Biochemist: The target is a bacterial DUF2132 domain-containing protein: MTSQEQPRNPLHGLTLERIVTDLVDYYGWRELGRRVPVRCFNLDPSISSSLKFLRKTPWAREQVEQLYVQTRRADEREQQRRAKRAESSED

The starting nanobody, numbered sequentially, is: QVKLQESGGGLVQPGESLTLSCAVSVRLSGGSIGGWYRQAPGKQREMVASIRSNFGIYYLDSVKGRFTVSRDNTKNTVKLQMNSLKPEDTAIYYCNAVIREGGETYEYWGQGTQVTVSS

Computed backbone of the complex, before any changes:
């Protein structure tokens, strides 16, 4: 990783609450709990209980944040593929 | 079956604004994608804007900063606010939805609405 090519932080300006809310909206609790296997996503999950757990548990928060970045990048690639597909063909 | 109905097209002068609206006949889930495509005569269809619920909004480079896509899952609508319109924006605009249902993904298209920006 070079110091001249600093990656933009896709978490810039985002609260943990927004990150968890977006992931739950994208995946649902069941799939989120499968991808990040922590108790707060698998046992009576809620936004508030997840925030309490993640704020106290840095390793879990790190996994959630990594998933968010990966999900956002994957979605951006999907949107770009759809845009390119539209340009190259009808139907 | 799912139906998409566009509205809001018309004839405008350069620099004016239009709002396109697309009514979707079913509830849009968080994983669904709403979008707008356009096609001018003699040109290839191109994706103008696309929005997934809380993630990723895509804009065609030539409309970035002038167009804003949004969706309202309560009203099951996808909107495209088009500001600072140029003659190059003249096209038929189509609403598109990619809807997740029962673990499967389905793509639907509207019939299109004409936008004409006079030169």

Structural biologist: All structures and binding effects here are a model's predictions, presumably reasonable but not measured.

Biochemist: Is the Gly30→Asp/Tyr58→Arg variant a stronger binder than its parent, the starting design?

Structural biologist: No, it is predicted to be weaker. In the parent, CDR1's Gly30 grazes target Asp25, and CDR2's Tyr58 rests on target Gln79 and Ala83. The variant has no reliable pose, but an acid near Asp25 might be repelled.

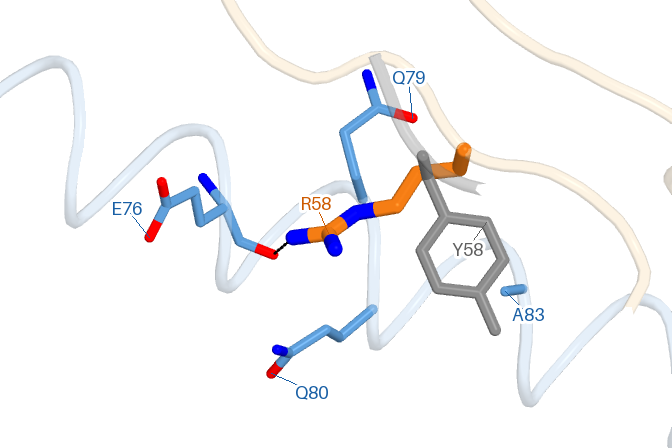
Tyr58→Arg, old side chain gray and new orange, with target Gln79 and Ala83 in blue. Here and below, any dashes link polar atoms that lie close in one sampled model; the text goes by what most predictions agree on, which may be fewer bonds.

Biochemist: Claim: Gly31→Ala/Gly56→Arg and the parent bind about equally. True or false?

Structural biologist: False; predicted binding is worse. Gly31 in CDR1 skims target Asp25, and Gly56 in CDR2 skims target Asp75 and Gln79. Side chains may crowd these spots, though the variant's placement is uncertain.

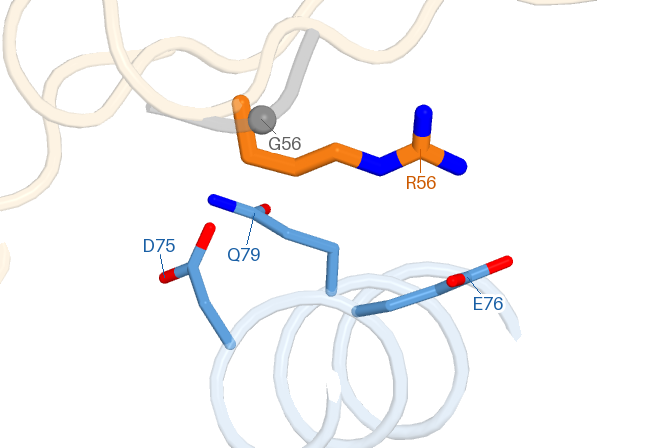
Gly56→Arg with target Asp75, Glu76 and Gln79.

Biochemist: By your best estimate, does Gly30→Tyr/Phe55→Leu strengthen, weaken or preserve binding?

Structural biologist: Strengthens, by this estimate, so it becomes the parent. Tyr30 reaches target Tyr27 and Gly28. In CDR2, Leu55 keeps phenylalanine's contacts with target Asp22, Tyr26, Tyr68 and Thr71, adding Leu23 and Arg72. Leucine may nestle better between these helices, though either change could drive the gain.

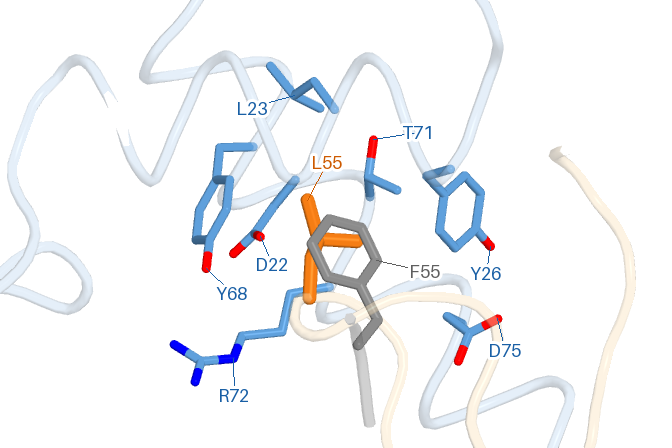
Phe55→Leu with target Leu23, Tyr26, Tyr68 and Arg72.

Biochemist: Is Ser32→Ala/Leu55→Ile stronger than this parent?

Structural biologist: Yes, stronger in the prediction, and both changes carry forward. Position 32 in CDR1 has no steady contact either way, and Ile55 keeps leucine's partners. Nearby, Gly31 gains a backbone hydrogen bond with target Asp25, and Tyr30 adds target Val24 and Asp25, suggesting a better-seated loop.

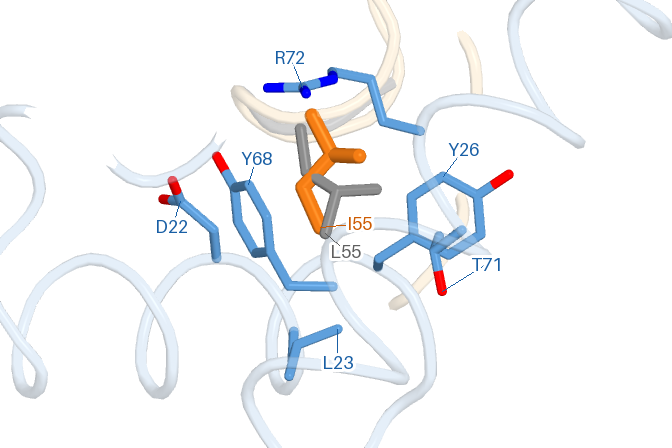
Leu55→Ile with target Leu23, Tyr26 and Tyr68.

Biochemist: True or false: Gly31→Ala/Ile55→Arg binds about as well as the parent?

Structural biologist: False; it is expected to bind far worse, and no dependable pose emerges. Arginine probably suits Ile55's largely hydrophobic niche poorly, while alanine may disturb Gly31's backbone bonds to target Asp25 and Tyr26.

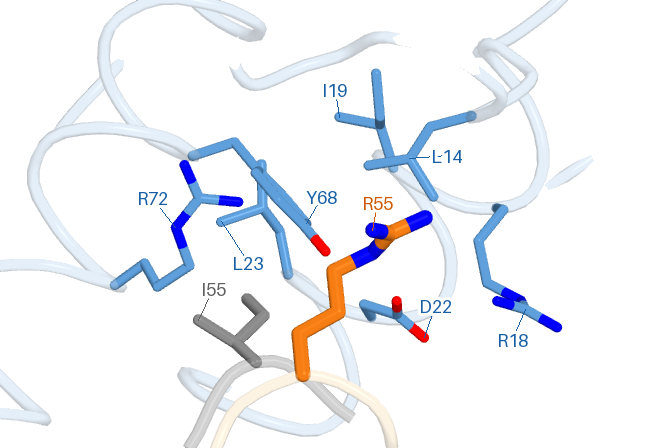
Ile55→Arg overlaid on the parent's pose, with target Asp22, Leu23 and Tyr68.

Biochemist: Would you estimate that Ile33→Met/Ser53→Gly strengthens, weakens or preserves binding?

Structural biologist: Weakens, by this estimate. In CDR1, Met33 meets target Arg82 as isoleucine does. In CDR2, Ser53 hydrogen-bonds to target Asp22's backbone and lies against Asp25 and Tyr26, whereas glycine only brushes Asp25. Binder Gly31 and Arg71 also lose their bonds to Asp25, so this patch seems to loosen.

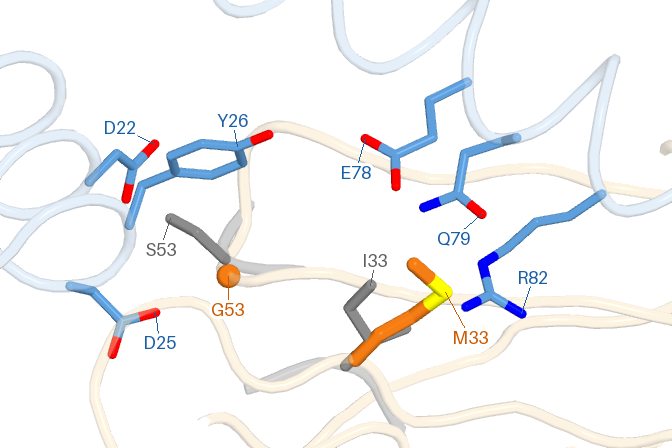
Ile33→Met/Ser53→Gly with target Asp22, Asp25 and Arg82.

Biochemist: Does Tyr30→Trp/Arg52→Tyr bind more strongly than the parent?

Structural biologist: No, far more weakly as modelled. CDR2's Arg52 leans on target Tyr26 and forms a salt bridge with Asp75, which neutral tyrosine cannot do. Tryptophan might also fit Tyr30's site badly, but the pose is unreliable.

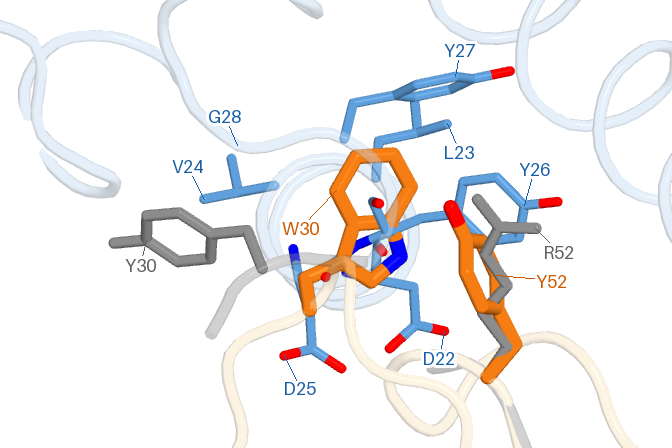
Tyr30→Trp/Arg52→Tyr overlaid on the parent's pose, with target Asp25, Tyr26 and Tyr27.

Biochemist: Claim: Ile33→Leu/Gly34→Leu leaves binding about the same. True or false?

Structural biologist: False; computed binding is better, making this the parent. Leu33 keeps target Arg82 and adds Gln79, although binder Ser50 and Asn96 lose hydrogen bonds to that pair. Neither residue at 34 steadily touches the target; leucine might brace CDR1 from within.

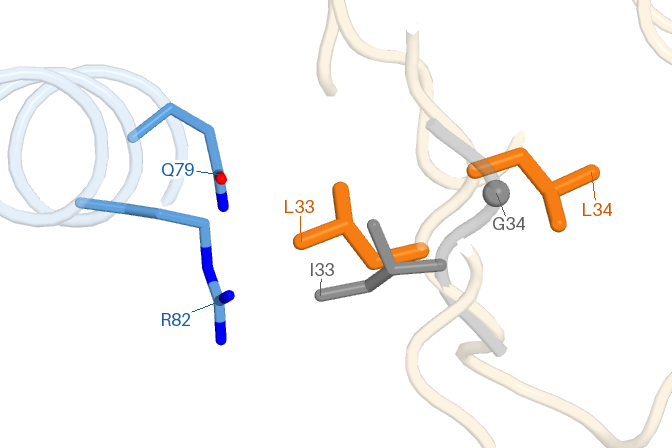
Ile33→Leu/Gly34→Leu with target Gln79 and Arg82.

Biochemist: What is your estimate for Arg52→Asn/Tyr58→Phe?

Structural biologist: It greatly weakens predicted binding. Asn52 still touches target Tyr26, but a hydrogen bond to Asp75 replaces salt bridges with Asp75 and Glu78. Phe58 keeps target Gln79 and Ala83 but loses Gln80. The missing positive charge is a plausible cause.

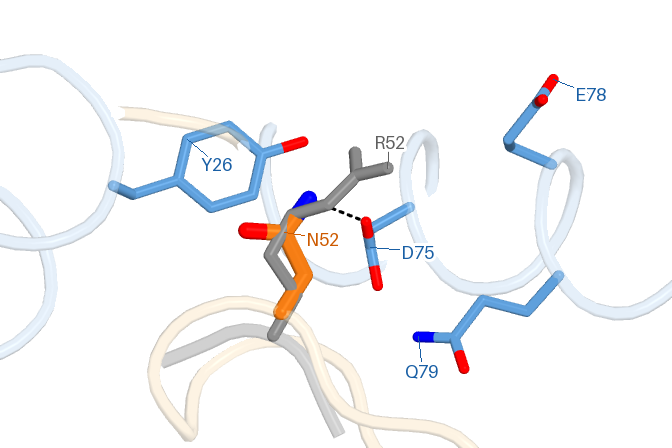
Arg52→Asn with target Tyr26, Asp75 and Glu78.

Biochemist: Is Ser53→Tyr/Val98→Gln stronger than the parent?

Structural biologist: No, it is predicted to be far weaker and cannot be placed confidently. Val98 in CDR3 hardly reaches target Arg82, so I suspect the bulky ring in Ser53's spot against target Asp22, Asp25 and Tyr26.

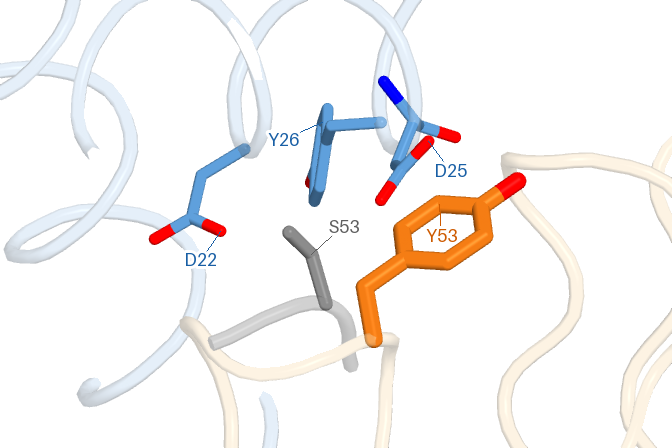
Ser53→Tyr with target Asp22, Asp25 and Tyr26.

Biochemist: True or false: Leu33→Lys/Arg52→Gln and the parent bind about equally?

Structural biologist: False; modelled binding is worse. Gln52 hydrogen-bonds to target Tyr26's backbone but gives up arginine's salt bridges. Lys33 keeps target Gln79 and pairs with Asp75, yet puts positive charge beside Arg82, where leucine simply packs. The relocated bridge apparently cannot compensate.

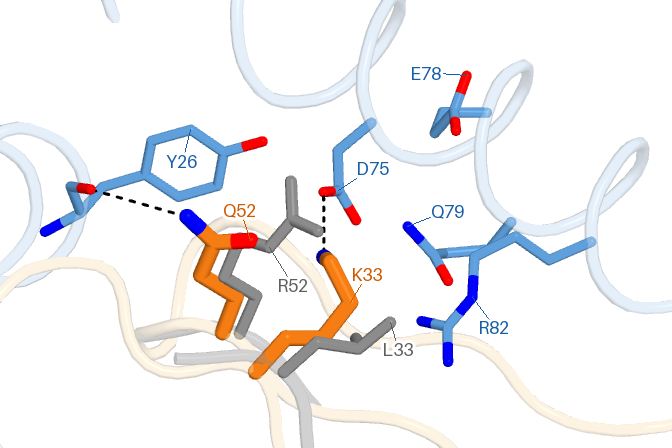
Leu33→Lys/Arg52→Gln with target Tyr26, Asp75 and Arg82.

Biochemist: Should Leu28→Ile/Ile99→Leu strengthen, weaken or preserve binding?

Structural biologist: Strengthen, by this estimate, and this step supplies the new parent. Positions 28 in CDR1 and 99 in CDR3 have no steady target contact before or after, so the contacts don't explain it.

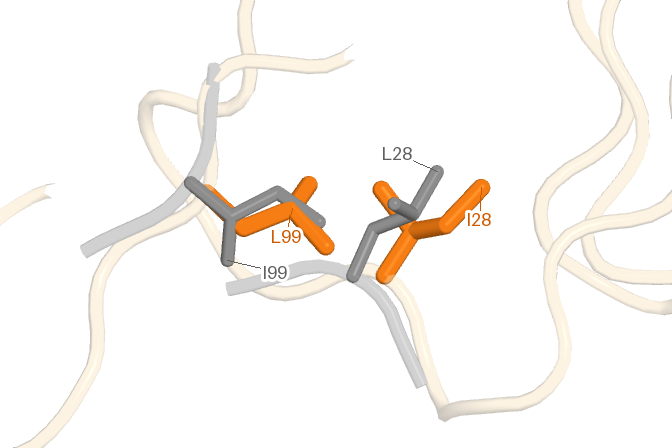
Leu28→Ile/Ile99→Leu, with no target residue near enough to draw.

Biochemist: Does Gly31→Val/Asn54→Tyr make a stronger binder?

Structural biologist: No, a far weaker one in the prediction, with a shifted pose. Val31 presses against target Asp22, Asp25 and Tyr26 without glycine's backbone bonds. In CDR2, Asn54 hydrogen-bonds to target Asp22, while Tyr54 bonds to Arg72 and Asp75 instead. The added bulk probably displaces the loops.

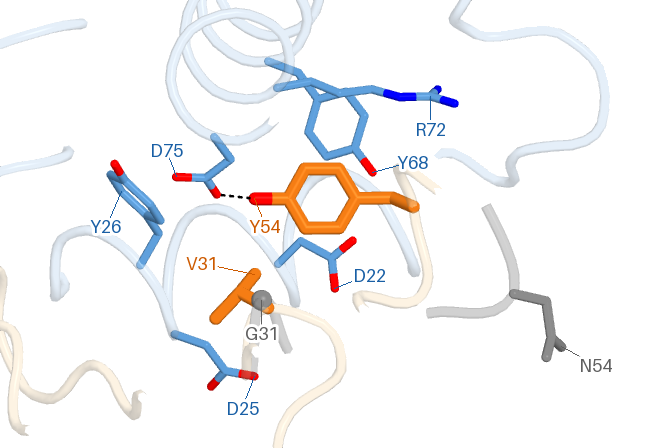
Gly31→Val/Asn54→Tyr, parent overlaid on the new pose, with target Asp22, Asp25 and Asp75.

Biochemist: Claim: Tyr30→Asn/Ile55→Phe roughly matches the parent. True or false?

Structural biologist: False; expected binding is far worse. Asn30 hydrogen-bonds to target Val24's backbone but loses Tyr27 and Gly28, and Phe55 loses target Leu23. Binder Gly31, Ser53 and Asn54 each shed a hydrogen bond, suggesting a poorer fit for both loops.

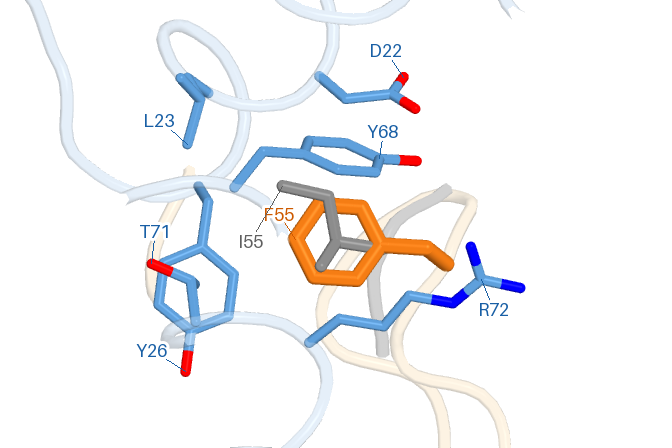
Ile55→Phe with target Leu23, Tyr26 and Tyr68.

Biochemist: How do you estimate Tyr30→Arg/Arg52→Leu affects binding?

Structural biologist: It weakens it sharply, by this estimate, leaving no trustworthy pose. Likely costs are losing Tyr30's ring against target Tyr27 and Gly28, and Arg52's charge beside target Asp75.

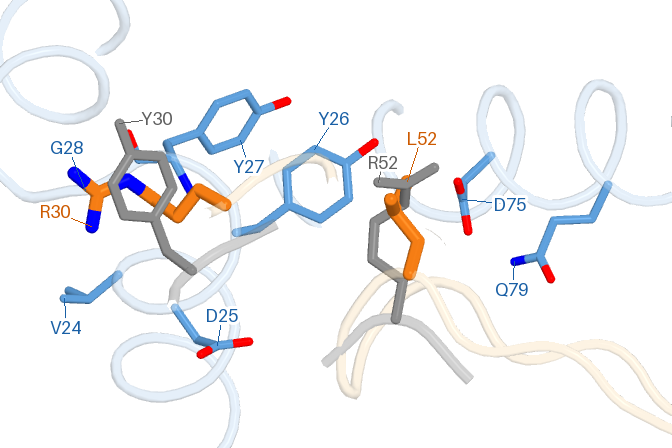
Tyr30→Arg/Arg52→Leu with target Tyr27, Gly28 and Asp75.

Biochemist: Is Tyr30→Ala/Asn54→Leu stronger than the parent?

Structural biologist: No, far weaker as computed, with an uncertain placement. Alanine presumably cannot cover Tyr30's patch, and leucine's side chain cannot replace Asn54's hydrogen bond to target Asp22.

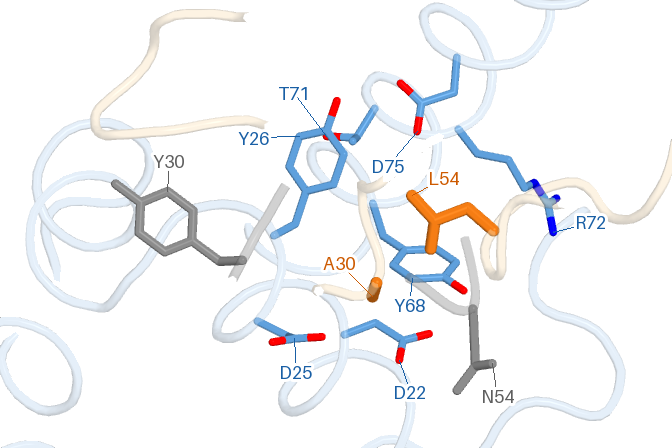
Tyr30→Ala/Asn54→Leu with target Asp22, Asp25 and Tyr26.

Biochemist: True or false: Tyr30→Arg/Arg52→Ile binds about as well as the parent?

Structural biologist: False; predicted binding is far worse. Arg30 only skims target Val24 through Gly28, and Ile52 touches target Tyr26 and Asp75 without a salt bridge. Binder Gly31 also loses its backbone bonds. Mere contact seems a poor substitute for close packing and paired charges.

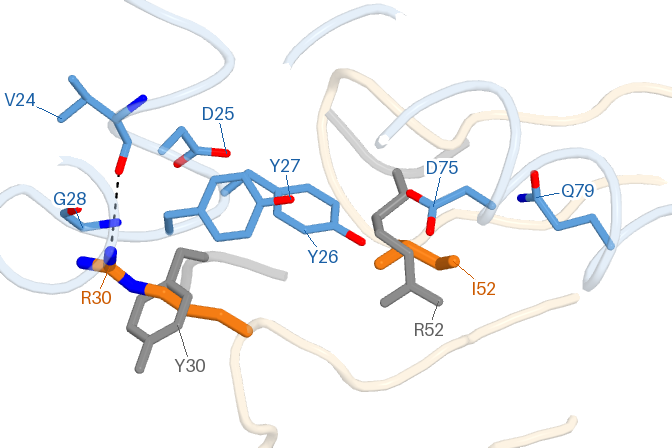
Tyr30→Arg/Arg52→Ile with target Tyr26, Tyr27 and Asp75.

Biochemist: Which design comes out best?

Structural biologist: The one carrying Leu28→Ile/Gly30→Tyr/Ser32→Ala/Ile33→Leu/Gly34→Leu/Phe55→Ile/Ile99→Leu, with a confidently modelled interface and far better predicted binding than the start: QVKLQESGGGLVQPGESLTLSCAVSVRISYGALLGWYRQAPGKQREMVASIRSNIGIYYLDSVKGRFTVSRDNTKNTVKLQMNSLKPEDTAIYYCNAVLREGGETYEYWGQGTQVTVSS

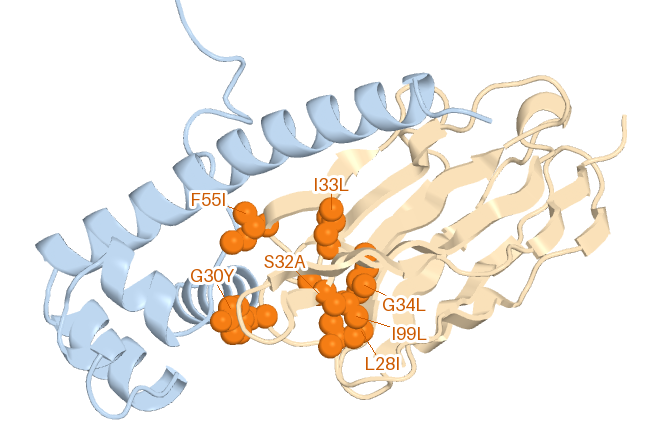
The final complex, target pale blue and binder pale orange, with changed side chains as orange spheres.

Biochemist: What does this target want from a binder?

Structural biologist: Changes come in pairs, so individual roles are inferred. The predictions favor a branched aliphatic residue at binder position 55, among target Leu23, Tyr26 and Tyr68; arginine at 52 for target Asp75; and tyrosine at 30 against target Tyr27 and Gly28. They favor binder Gly31, Ser53 and Asn54, compact residues hydrogen-bonding to target Asp22, Asp25 and Tyr26, with binder Leu33 and Tyr58 covering the target helix from Gln79 to Ala83. They disfavor removing the charge at 52, adding charge at 30, 33 or 55, enlarging 31, 53 or 54, and trimming 53 to glycine.